The starting design is an antibody Fv, modelled against a strand and a neighbouring helix of the large ribosomal subunit protein uL22 from Gammaproteobacteria.

Target: MTQTVTAKLRNYRSSAQKIRELVCLLKGRSVEKALDNLVYCQRKGAIMLKKLLESSIANAENNLGLDIDELIVSKVVVDEGATLKRFRARAKGRGTRILKRTCHVMVELKNMEEE

Starting design: VH: QVQLVQSGAEVKKPGSSVKVSCKASGGFSSDYEIGWVRQAPGQGLEWVGSVDPLFDTANYARKFQGRVTITADKSSNIAYMELTSLRFEDTAVYYCARIKLTPDDDDGVYHSSRMDVWGQGTTVTVSS VL: QSALTQPPSASGSPGQSVTISCTGTYNDERFYKFVSWYQQHAGKVPKLMIFEGSKRPSGVPDRFSGSKSGNTASLTVSGLQAEDEADYYCSSNINFGEVVVFGGGTKLTVL

This is the structural model for those sequences.
């Protein structure tokens, strides 16, 4: 029976579109390869995804006792979160509304125990 | 504005199961989870687990892994906690709570969590 | 038992300040930076008093404050009043915020 473990991040300050561009670095790959791919990517989103992947590995090892060497990335889900609205006053002019997009990200690992 | 209303008290025999409900007024949203905390008579608060309705995922304390199932029905706005193979030591008040998550501004990945809205509690008594 | 250790009891006289500690062995500063504190009167549901280390929800008086030093988070109740007599629990998260941990609780007595 295949065991899975997930880790998630809510309300990350980035658009979902920017994070979705990075999904191919992880999905379907071994944990080791996914980490390597993320290390060579210099985007902020790759740094976040690397940390999120590391969290899911810790969950797999510490909470479920799964073997790190047998883990692959089975899913990466990115959903749009709330858009945070901020009003910024300007000198002698009208204020500007600033939109801060957020997203929710989930990573699922599974073991290769059932090949 | 969110209120959590739980099902009524239950008396159960050892080896049976209990399913406690928690209805969220105003509905579930994508910005919070539902957690479950229990408190045995005269004891402290103990984490049971949580469900994230957005991803349809659940997280369980190691102590309860294999005996607890936590779910959320988005259409009815009710979360459930089911505990099986009940033992005398499972006698407790079971609370549901709204969990709000805030990512660390510096890290972006670490979440702080807080339980700012609590249900009234459901007393589960396990006795022969 | 708990990864967070609290003294089982604390006491003070009206008007004094009392500090309740919450200490762990986790070697991650964020674990102590984002501690939450809950107040529970006998027979009542818990109430959030402090979150994210030092923030107060609306309606919580400013005589309740949170701080940290190293692996210890602290709740300070200043201007102690009779109604502050309750149990207090600290809480934080492990695994990057996914697993919640509670301290064992502290019974605060107002003398």
């Amino acid at each position: 029976m295949t065991q899975t473990v997930t880790a998630k991040l809510r309300n990350y300050r980035s658009s979902a579109q920017k994070i979705r561009e990075l999904v191919c670095l992880l999905k379907g790959r071994s944990v080791e390869k996914a980490l390597d791919n993320l290390v060579y990517c210099q985007r902020k989103g790759a740094i976040m995804l690397k940390k999120l992947l590391e969290s899911s590995i810790a969950n797999a090892e510490n909470n479920l006792g799964l073997d790190i060497d047998e883990l692959i990335v089975s899913k990466v889900v990115v959903d749009e979160g709330a858009t945070l609205k901020r009003f910024r006053a300007r000198a002698k002019g009208r204020g500007t509304r600033i939109l801060k997009r957020t997203c929710h990200v989930m990573v699922e690992l599974k073991n290769m125990e059932e090949e | 504005q969110v209120q959590l209303v739980q099902s009524g008290a239950e008396v159960k025999k050892p080896g049976s199961s209990v399913k406690v409900s928690c209805k969220a007024s105003g509905g579930f949203s994508s910005d919070y989870e539902i957690g479950w905390v229990r408190q045995a008579p005269g004891q402290g608060l103990e984490w049971v687990g949580s469900v994230d309705p957005l991803f349809d995922t659940a997280n369980y304390a190691r102590k309860f892994q294999g005996r607890v199932t936590i779910t959320a029905d988005k259409s009815s706005n009710i979360a459930y906690m089911e505990l099986t193979s009940l033992r005398f030591e499972d006698t407790a008040v079971y609370y549901c709570a709204r969990i709000k998550l805030t990512p660390d501004d510096d890290d972006g990945v670490y979440h702080s969590s807080r339980m700012d809205v609590w249900g009234q509690g459901t007393t589960v008594t396990v006795s022969s | 038992q708990s990864a967070l250790t609290q003294p089982p009891s604390a006491s003070g006289s009206p008007g004094q300040s009392v500090t309740i500690s919450c200490t762990g062995t986790y070697n991650d500063e964020r674990f102590y930076k984002f501690v939450s504190w809950y107040q529970q009167h006998a027979g009542k549901v818990p109430k959030l008093m402090i979150f994210e280390g030092s923030k107060r929800p609306s309606g919580v008086p400013d005589r309740f404050s949170g701080s940290k030093s190293g692996n210890t988070a602290s709740l300070t109740v200043s201007g102690l009043q009779a109604e502050d007599e309750a149990d207090y629990y600290c809480s934080s998260n492990i695994n990057f915020g996914e697993v919640v941990v509670f301290g064992g609780g502290t019974k605060l007595t107002v003398l």

All structures here, and all verdicts on binding, are computed rather than measured. Numbering is sequential along each chain; binder residues are marked VH or VL, and unmarked residues belong to the target.

On the strand, VH E33 and VH D52 form salt bridges with K8, and VH D52 also pairs with R10. Beside them, VH F55 rests against K8, V77, H104, V105 and M106. CDR-H3 runs from L9 and N11 to the helix at M48 and K51, while CDR-L3 meets S55 and N59.

Introduced into this binder, L to Y at position 101 and G to Y at 108 in CDR-H3, with F to L at VL 96, are a predicted setback. The VH residues only grazed the target, whereas VL F96 lay against S55. The variant has no reliable pose, so crowding by the tyrosines cannot be told apart from loss of the phenyl ring.

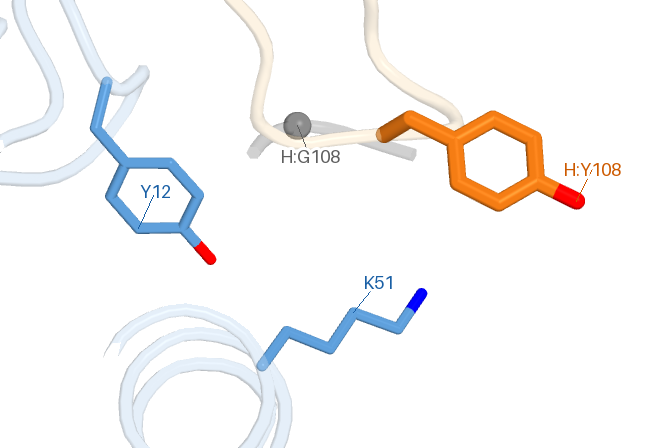
G to Y at VH 108 near Y12 and K51, with the variant laid onto the parent's pose, the old residue gray, the new orange and target residues blue. Throughout, dashed lines are the polar contacts of just the one model drawn; only those that persist from model to model count as bonds in the text.

With F to L at VH 28 in CDR-H1 and L to Q at VH 101, predicted binding goes up, and this variant becomes the parent. VH 28 has no lasting contact either way, and VH Q101 brushes K8, R10 and N11 as leucine did. An amide may suit those polar neighbours better, but the contacts leave the gain unexplained.

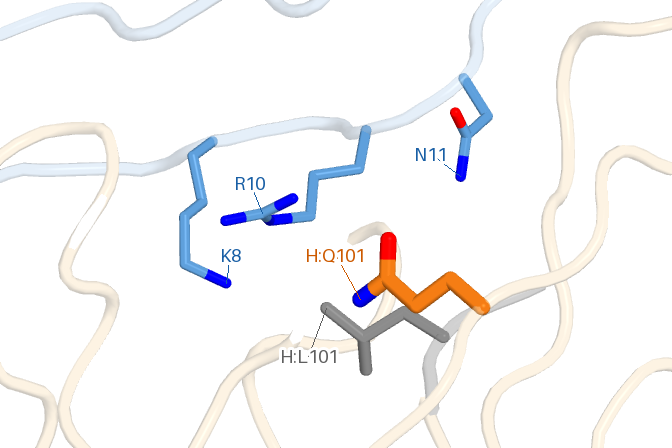
L to Q at VH 101, beside K8, R10 and N11.

Under the variant with E to R at VH 33, D to S at VH 52 and F to S at VH 55, interaction is predicted to be strongly disfavoured. No dependable pose emerges. These CDR-H1 and CDR-H2 swaps remove both acidic partners of K8, add a like charge and take away the neighbouring ring, any of which could be costly.

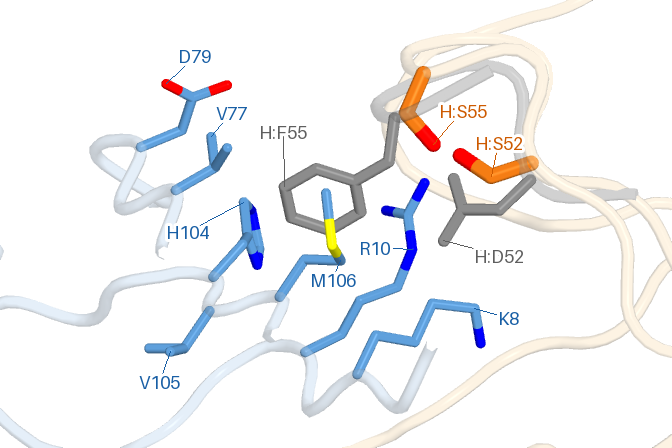
F to S at VH 55 and D to S at VH 52, laid onto the parent's pose near K8, R10, V77 and M106.

Swapping E to Y at VH 33, with D to R at VH 104 and D to F at VH 105 in CDR-H3, is a computed setback. The pose is again uncertain. Neither aspartate held the target steadily, so the lost bridge from VH E33 to K8 is a likely cause, though removing three acids near a basic surface may matter more generally.

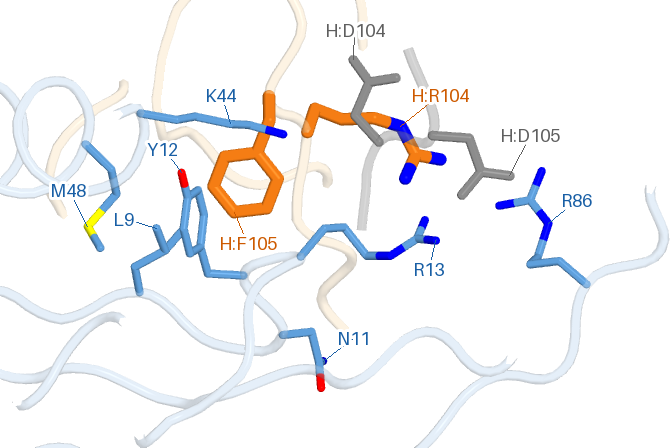
D to F at VH 105 and D to R at VH 104, laid onto the parent's pose near Y12, R13 and K44.

With V to G at VH 109 and H to N at VH 111, both in CDR-H3, modelled binding rises, and both are kept. Valine pressed on K51, while glycine only skims L9, M48, K51 and L52. The asparagine settles against L9, which histidine had merely grazed. Smaller residues may let the loop fit more closely.

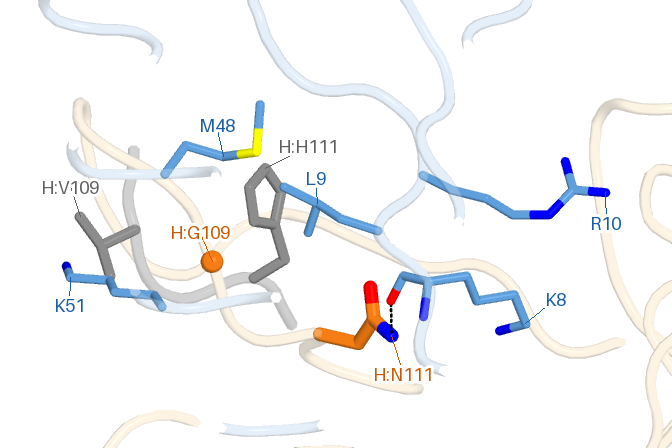
V to G at VH 109 and H to N at VH 111 near L9, R10 and K51, with the old binder laid onto the new pose.

The variant with S to A at VH 29 and F to L at VH 55 is expected to bind much more weakly. VH 29, in CDR-H1, stays clear of the target. VH L55 retains K8, H104 and M106 but loses V77 and V105, suggesting that this patch needs the breadth of a flat ring as well as hydrophobicity.

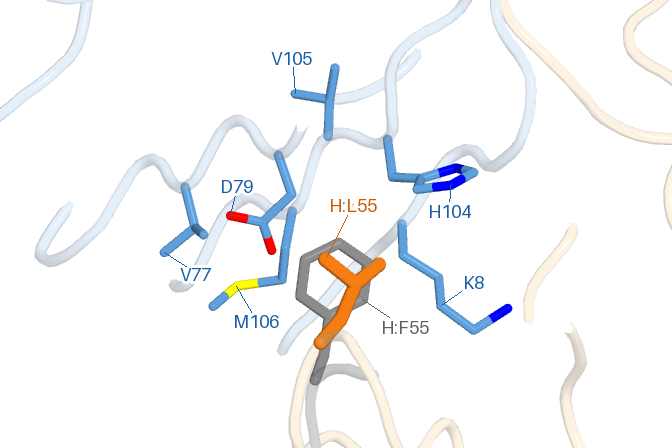
F to L at VH 55, among K8, V77, H104, V105 and M106.

Introduced together, Y to Q at VH 32 in CDR-H1 and G to P at VH 109 are roughly neutral for predicted binding, and the parent stays. Either residue at VH 32 just reaches R10. Proline adds packing against L9 and K51, but the backbone hydrogen bond from VH S30 to R10 disappears, perhaps cancelling the benefit.

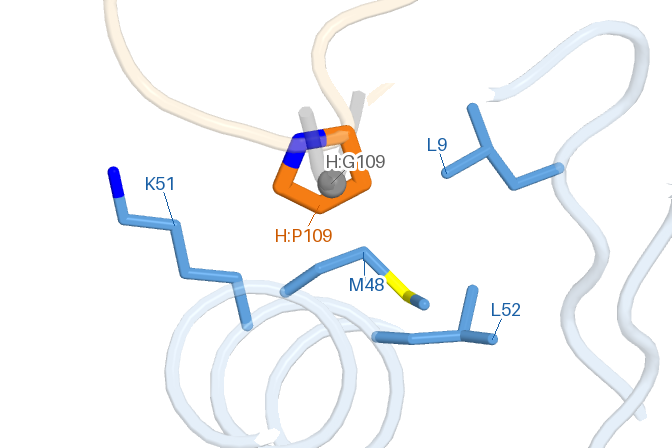
G to P at VH 109, near L9, M48, K51 and L52.

With D to K at VH 31, Y to F at VH 32 and N to Q at VL 95, computed binding goes up, giving a new parent. Both CDR-H1 positions still only brush R10. In CDR-L3, a hydrogen bond to N62 fades to a light touch, while in CDR-H2, VH L54 gains packing against D79. These small shifts do not single out a cause.

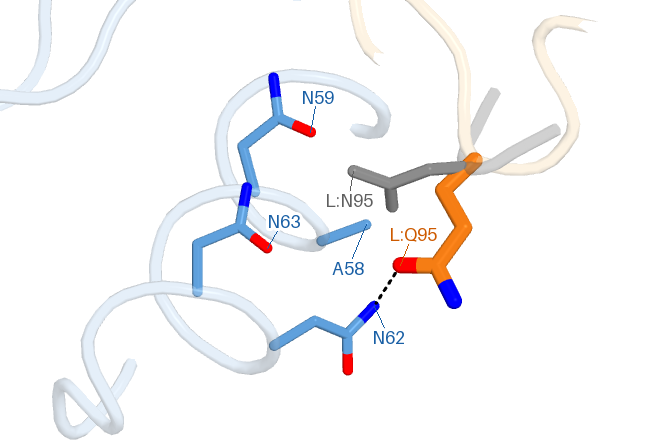
N to Q at VL 95, near N59, N62 and N63.

Under the variant with K to E at VH 31, G to E at VH 108 and Y to D at VH 110, modelled interaction is heavily disfavoured. Yet both new CDR-H3 acids form salt bridges with K51, and VH D105 gains one with R13. VH 31 still grazes R10. The contacts give no clear reason, although exposed ion pairs may poorly repay the cost of clustering acids and losing the packing of VH Y110 against K51.

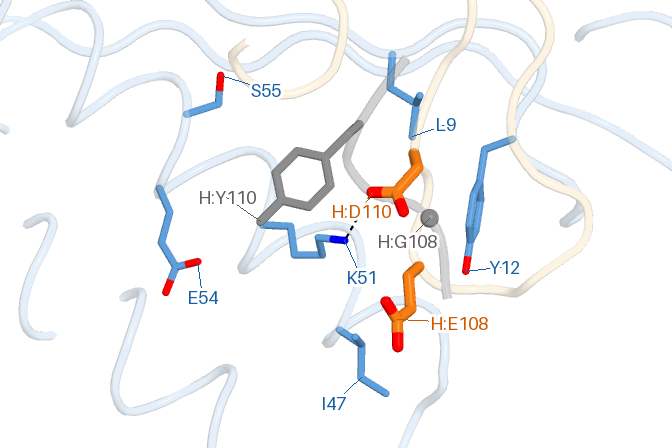
G to E at VH 108 and Y to D at VH 110, near I47, K51 and E54.

Swapping D to E at VH 52 and P to S at VH 103 is a large predicted setback. The aspartate bridged K8 and R10, and the CDR-H3 proline lay against N11 and Y12; the variant cannot be placed with confidence. Since charge is preserved, the extra length of glutamate or a looser loop may be responsible.

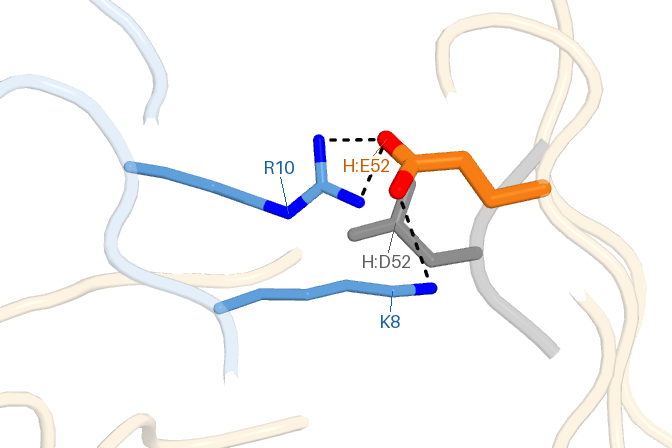
D to E at VH 52, beside K8 and R10.

With P to S at VH 53, D to Q at VH 105 and E to L at VL 98, predicted binding improves, and all three are carried forward. VH 53, in CDR-H2, makes no steady contact before or after. VH Q105 packs against Y12 and R13 and hydrogen-bonds to the R13 backbone, where aspartate had no lasting hold; its longer, neutral side chain plausibly helps. VL 98 leaves K8 and just touches N63. Meanwhile VH K31 gains a salt bridge with D79 and a hydrogen bond to the E80 backbone, and VH Y110 stops packing against K51.

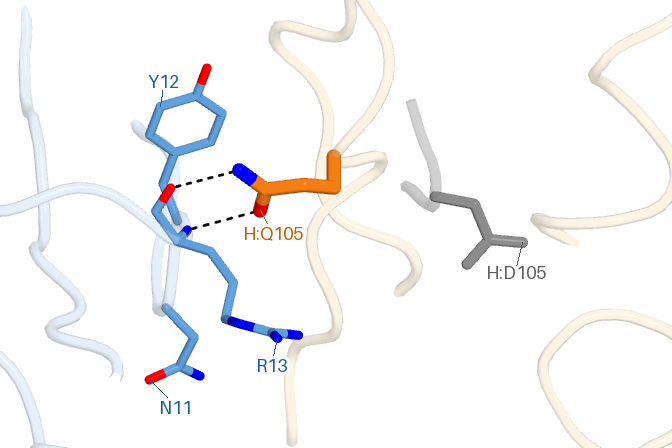
D to Q at VH 105 near N11, Y12 and R13, with the old binder laid onto the new pose.

The variant with D to W at VH 107 and N to T at VH 111 is computed to be strongly disfavoured. Tryptophan trades a backbone hydrogen bond to K51 for packing against L9, K51, L52 and S55. Threonine loses the hold of VH N111 on L9 and R10, including its bond to the R10 backbone. The pose shifts, bringing CDR-H2 onto T6 and M106 but breaking the links to D79 and E80. The bulky indole may gain its contacts by displacing better ones.

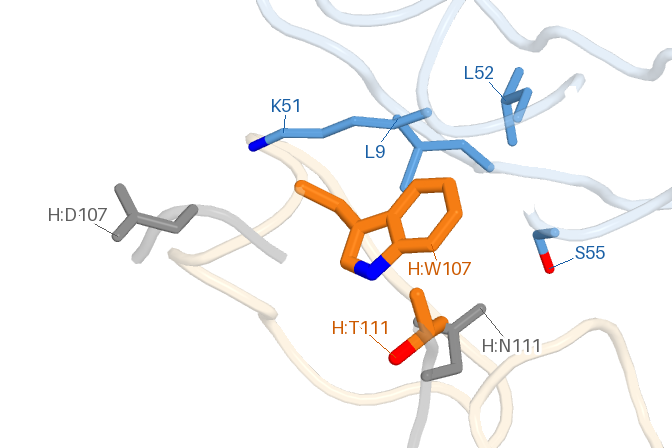
D to W at VH 107 and N to T at VH 111 near L9, K51, L52 and S55, with the old binder laid onto the new pose.

Introduced into the parent, F to T at VH 32 and D to P at VH 107 are a modelled setback. VH 32 still skims R10, while proline leans on I47 and gives up the backbone bond to K51. VL Q95 gains a hydrogen bond to N63, but VH K31 loses E80 and VH P103 loses Y12, suggesting that both VH loops sit less well.

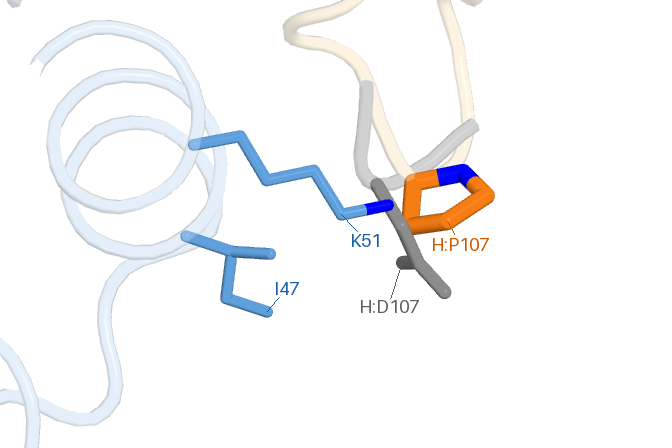
D to P at VH 107, near I47 and K51.

With D to G at VH 52, F to Y at VH 55 and N to R at VH 111, expected binding falls sharply. No trustworthy pose remains. Glycine cannot bridge K8 and R10, tyrosine brings a hydroxyl to a largely nonpolar patch, and arginine puts positive charge near R10. Their separate costs are unknown.

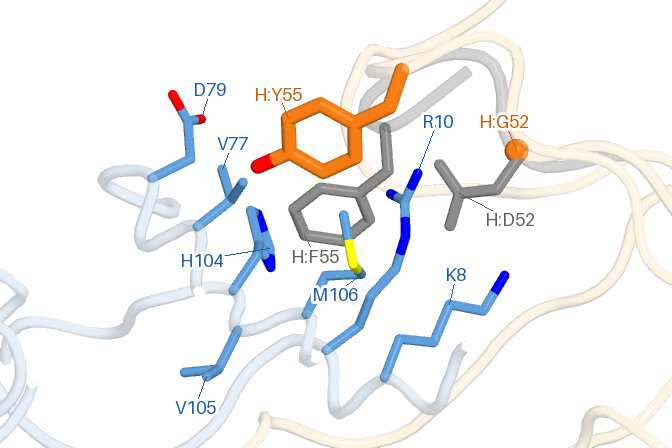
F to Y at VH 55 and D to G at VH 52, laid onto the parent's pose near K8, R10, V77 and H104.

Under the variant with P to L at VH 103 and Y to A at VH 110, predicted interaction is much poorer. Leucine keeps L9 but loses N11 and Y12, and alanine drops the faint contacts with L9 and S55. New packing of VL L98 against N59 does not compensate. The proline and tyrosine may help shape CDR-H3 as well as touch the target.

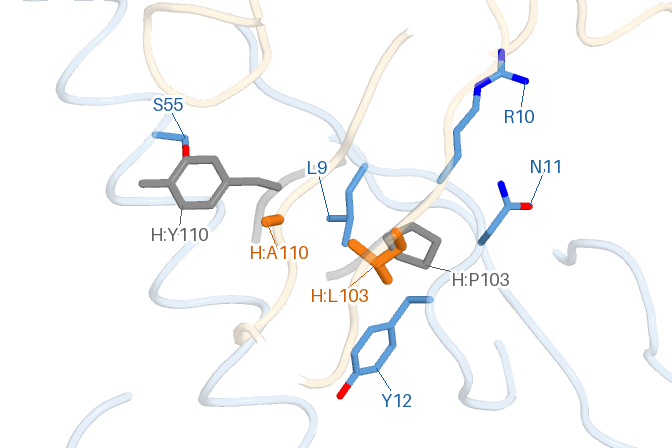
P to L at VH 103 and Y to A at VH 110, near L9, N11, Y12 and S55.

Swapping N to D at VH 59 in CDR-H2 and G to Y at VH 108 is about neutral for computed binding, so the parent stands. VH 59 trades a slight touch on the target's N59 for one on T6, and the tyrosine only grazes K51. Added contacts of VH E33 with R10, and of VL Q95 with N59 and N63, bring no clear gain. Tyrosine at VH 108 thus appears tolerable in this setting.

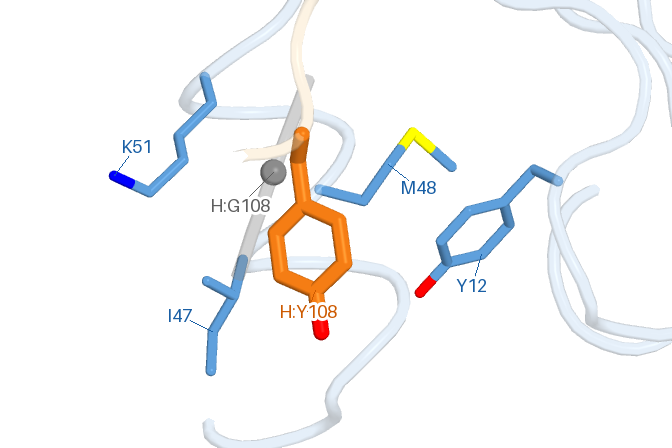
G to Y at VH 108, near Y12, I47, M48 and K51.

The best design is the parent that acquired VH S53, VH Q105 and VL L98. It also carries VH L28, VH K31, VH F32, VH Q101, VH G109, VH N111 and VL Q95. Its modelled interface is confident, and it is predicted to bind far better than the start.

Final design: VH: QVQLVQSGAEVKKPGSSVKVSCKASGGLSSKFEIGWVRQAPGQGLEWVGSVDSLFDTANYARKFQGRVTITADKSSNIAYMELTSLRFEDTAVYYCARIKQTPDQDDGGYNSSRMDVWGQGTTVTVSS VL: QSALTQPPSASGSPGQSVTISCTGTYNDERFYKFVSWYQQHAGKVPKLMIFEGSKRPSGVPDRFSGSKSGNTASLTVSGLQAEDEADYYCSSNIQFGLVVVFGGGTKLTVL

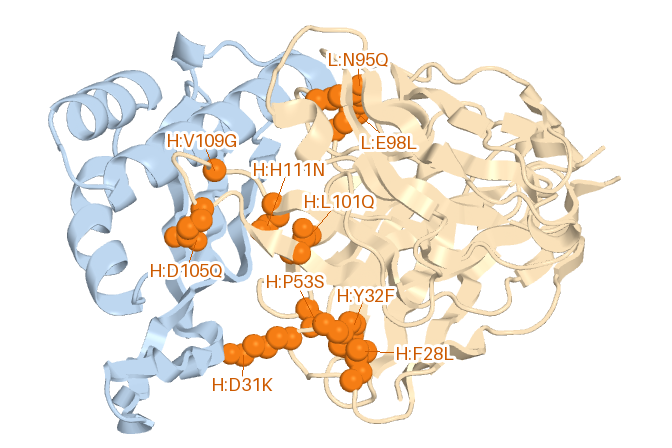
The whole final complex, with the target pale blue, the binder pale orange and side chains that differ from the start as orange spheres.

The predictions favour a binder centred on the strand from K8 to R13, though swaps always came in groups and individual roles are inferred. K8 and R10 call for acids, with glutamate at VH 33 and aspartate at VH 52. The patch around V77, H104, V105 and M106 suits phenylalanine at VH 55, with leucine alongside at VH 54. In CDR-H3, the preference is for proline at VH 103 against L9, N11 and Y12, and for neutral amides at VH 101, 105 and 111, which hydrogen-bond along this strand. Lysine at VH 31 complements D79. On the helix, modest contacts appear sufficient: backbone bonds from VH D107 to K51 and VL G97 to N63, and VL F96 against A58. The predictions argue against disturbing the acids at K8, shrinking the ring at VH 55, crowding acids around K51, or adding bulk on the helix at the expense of the hold on the strand.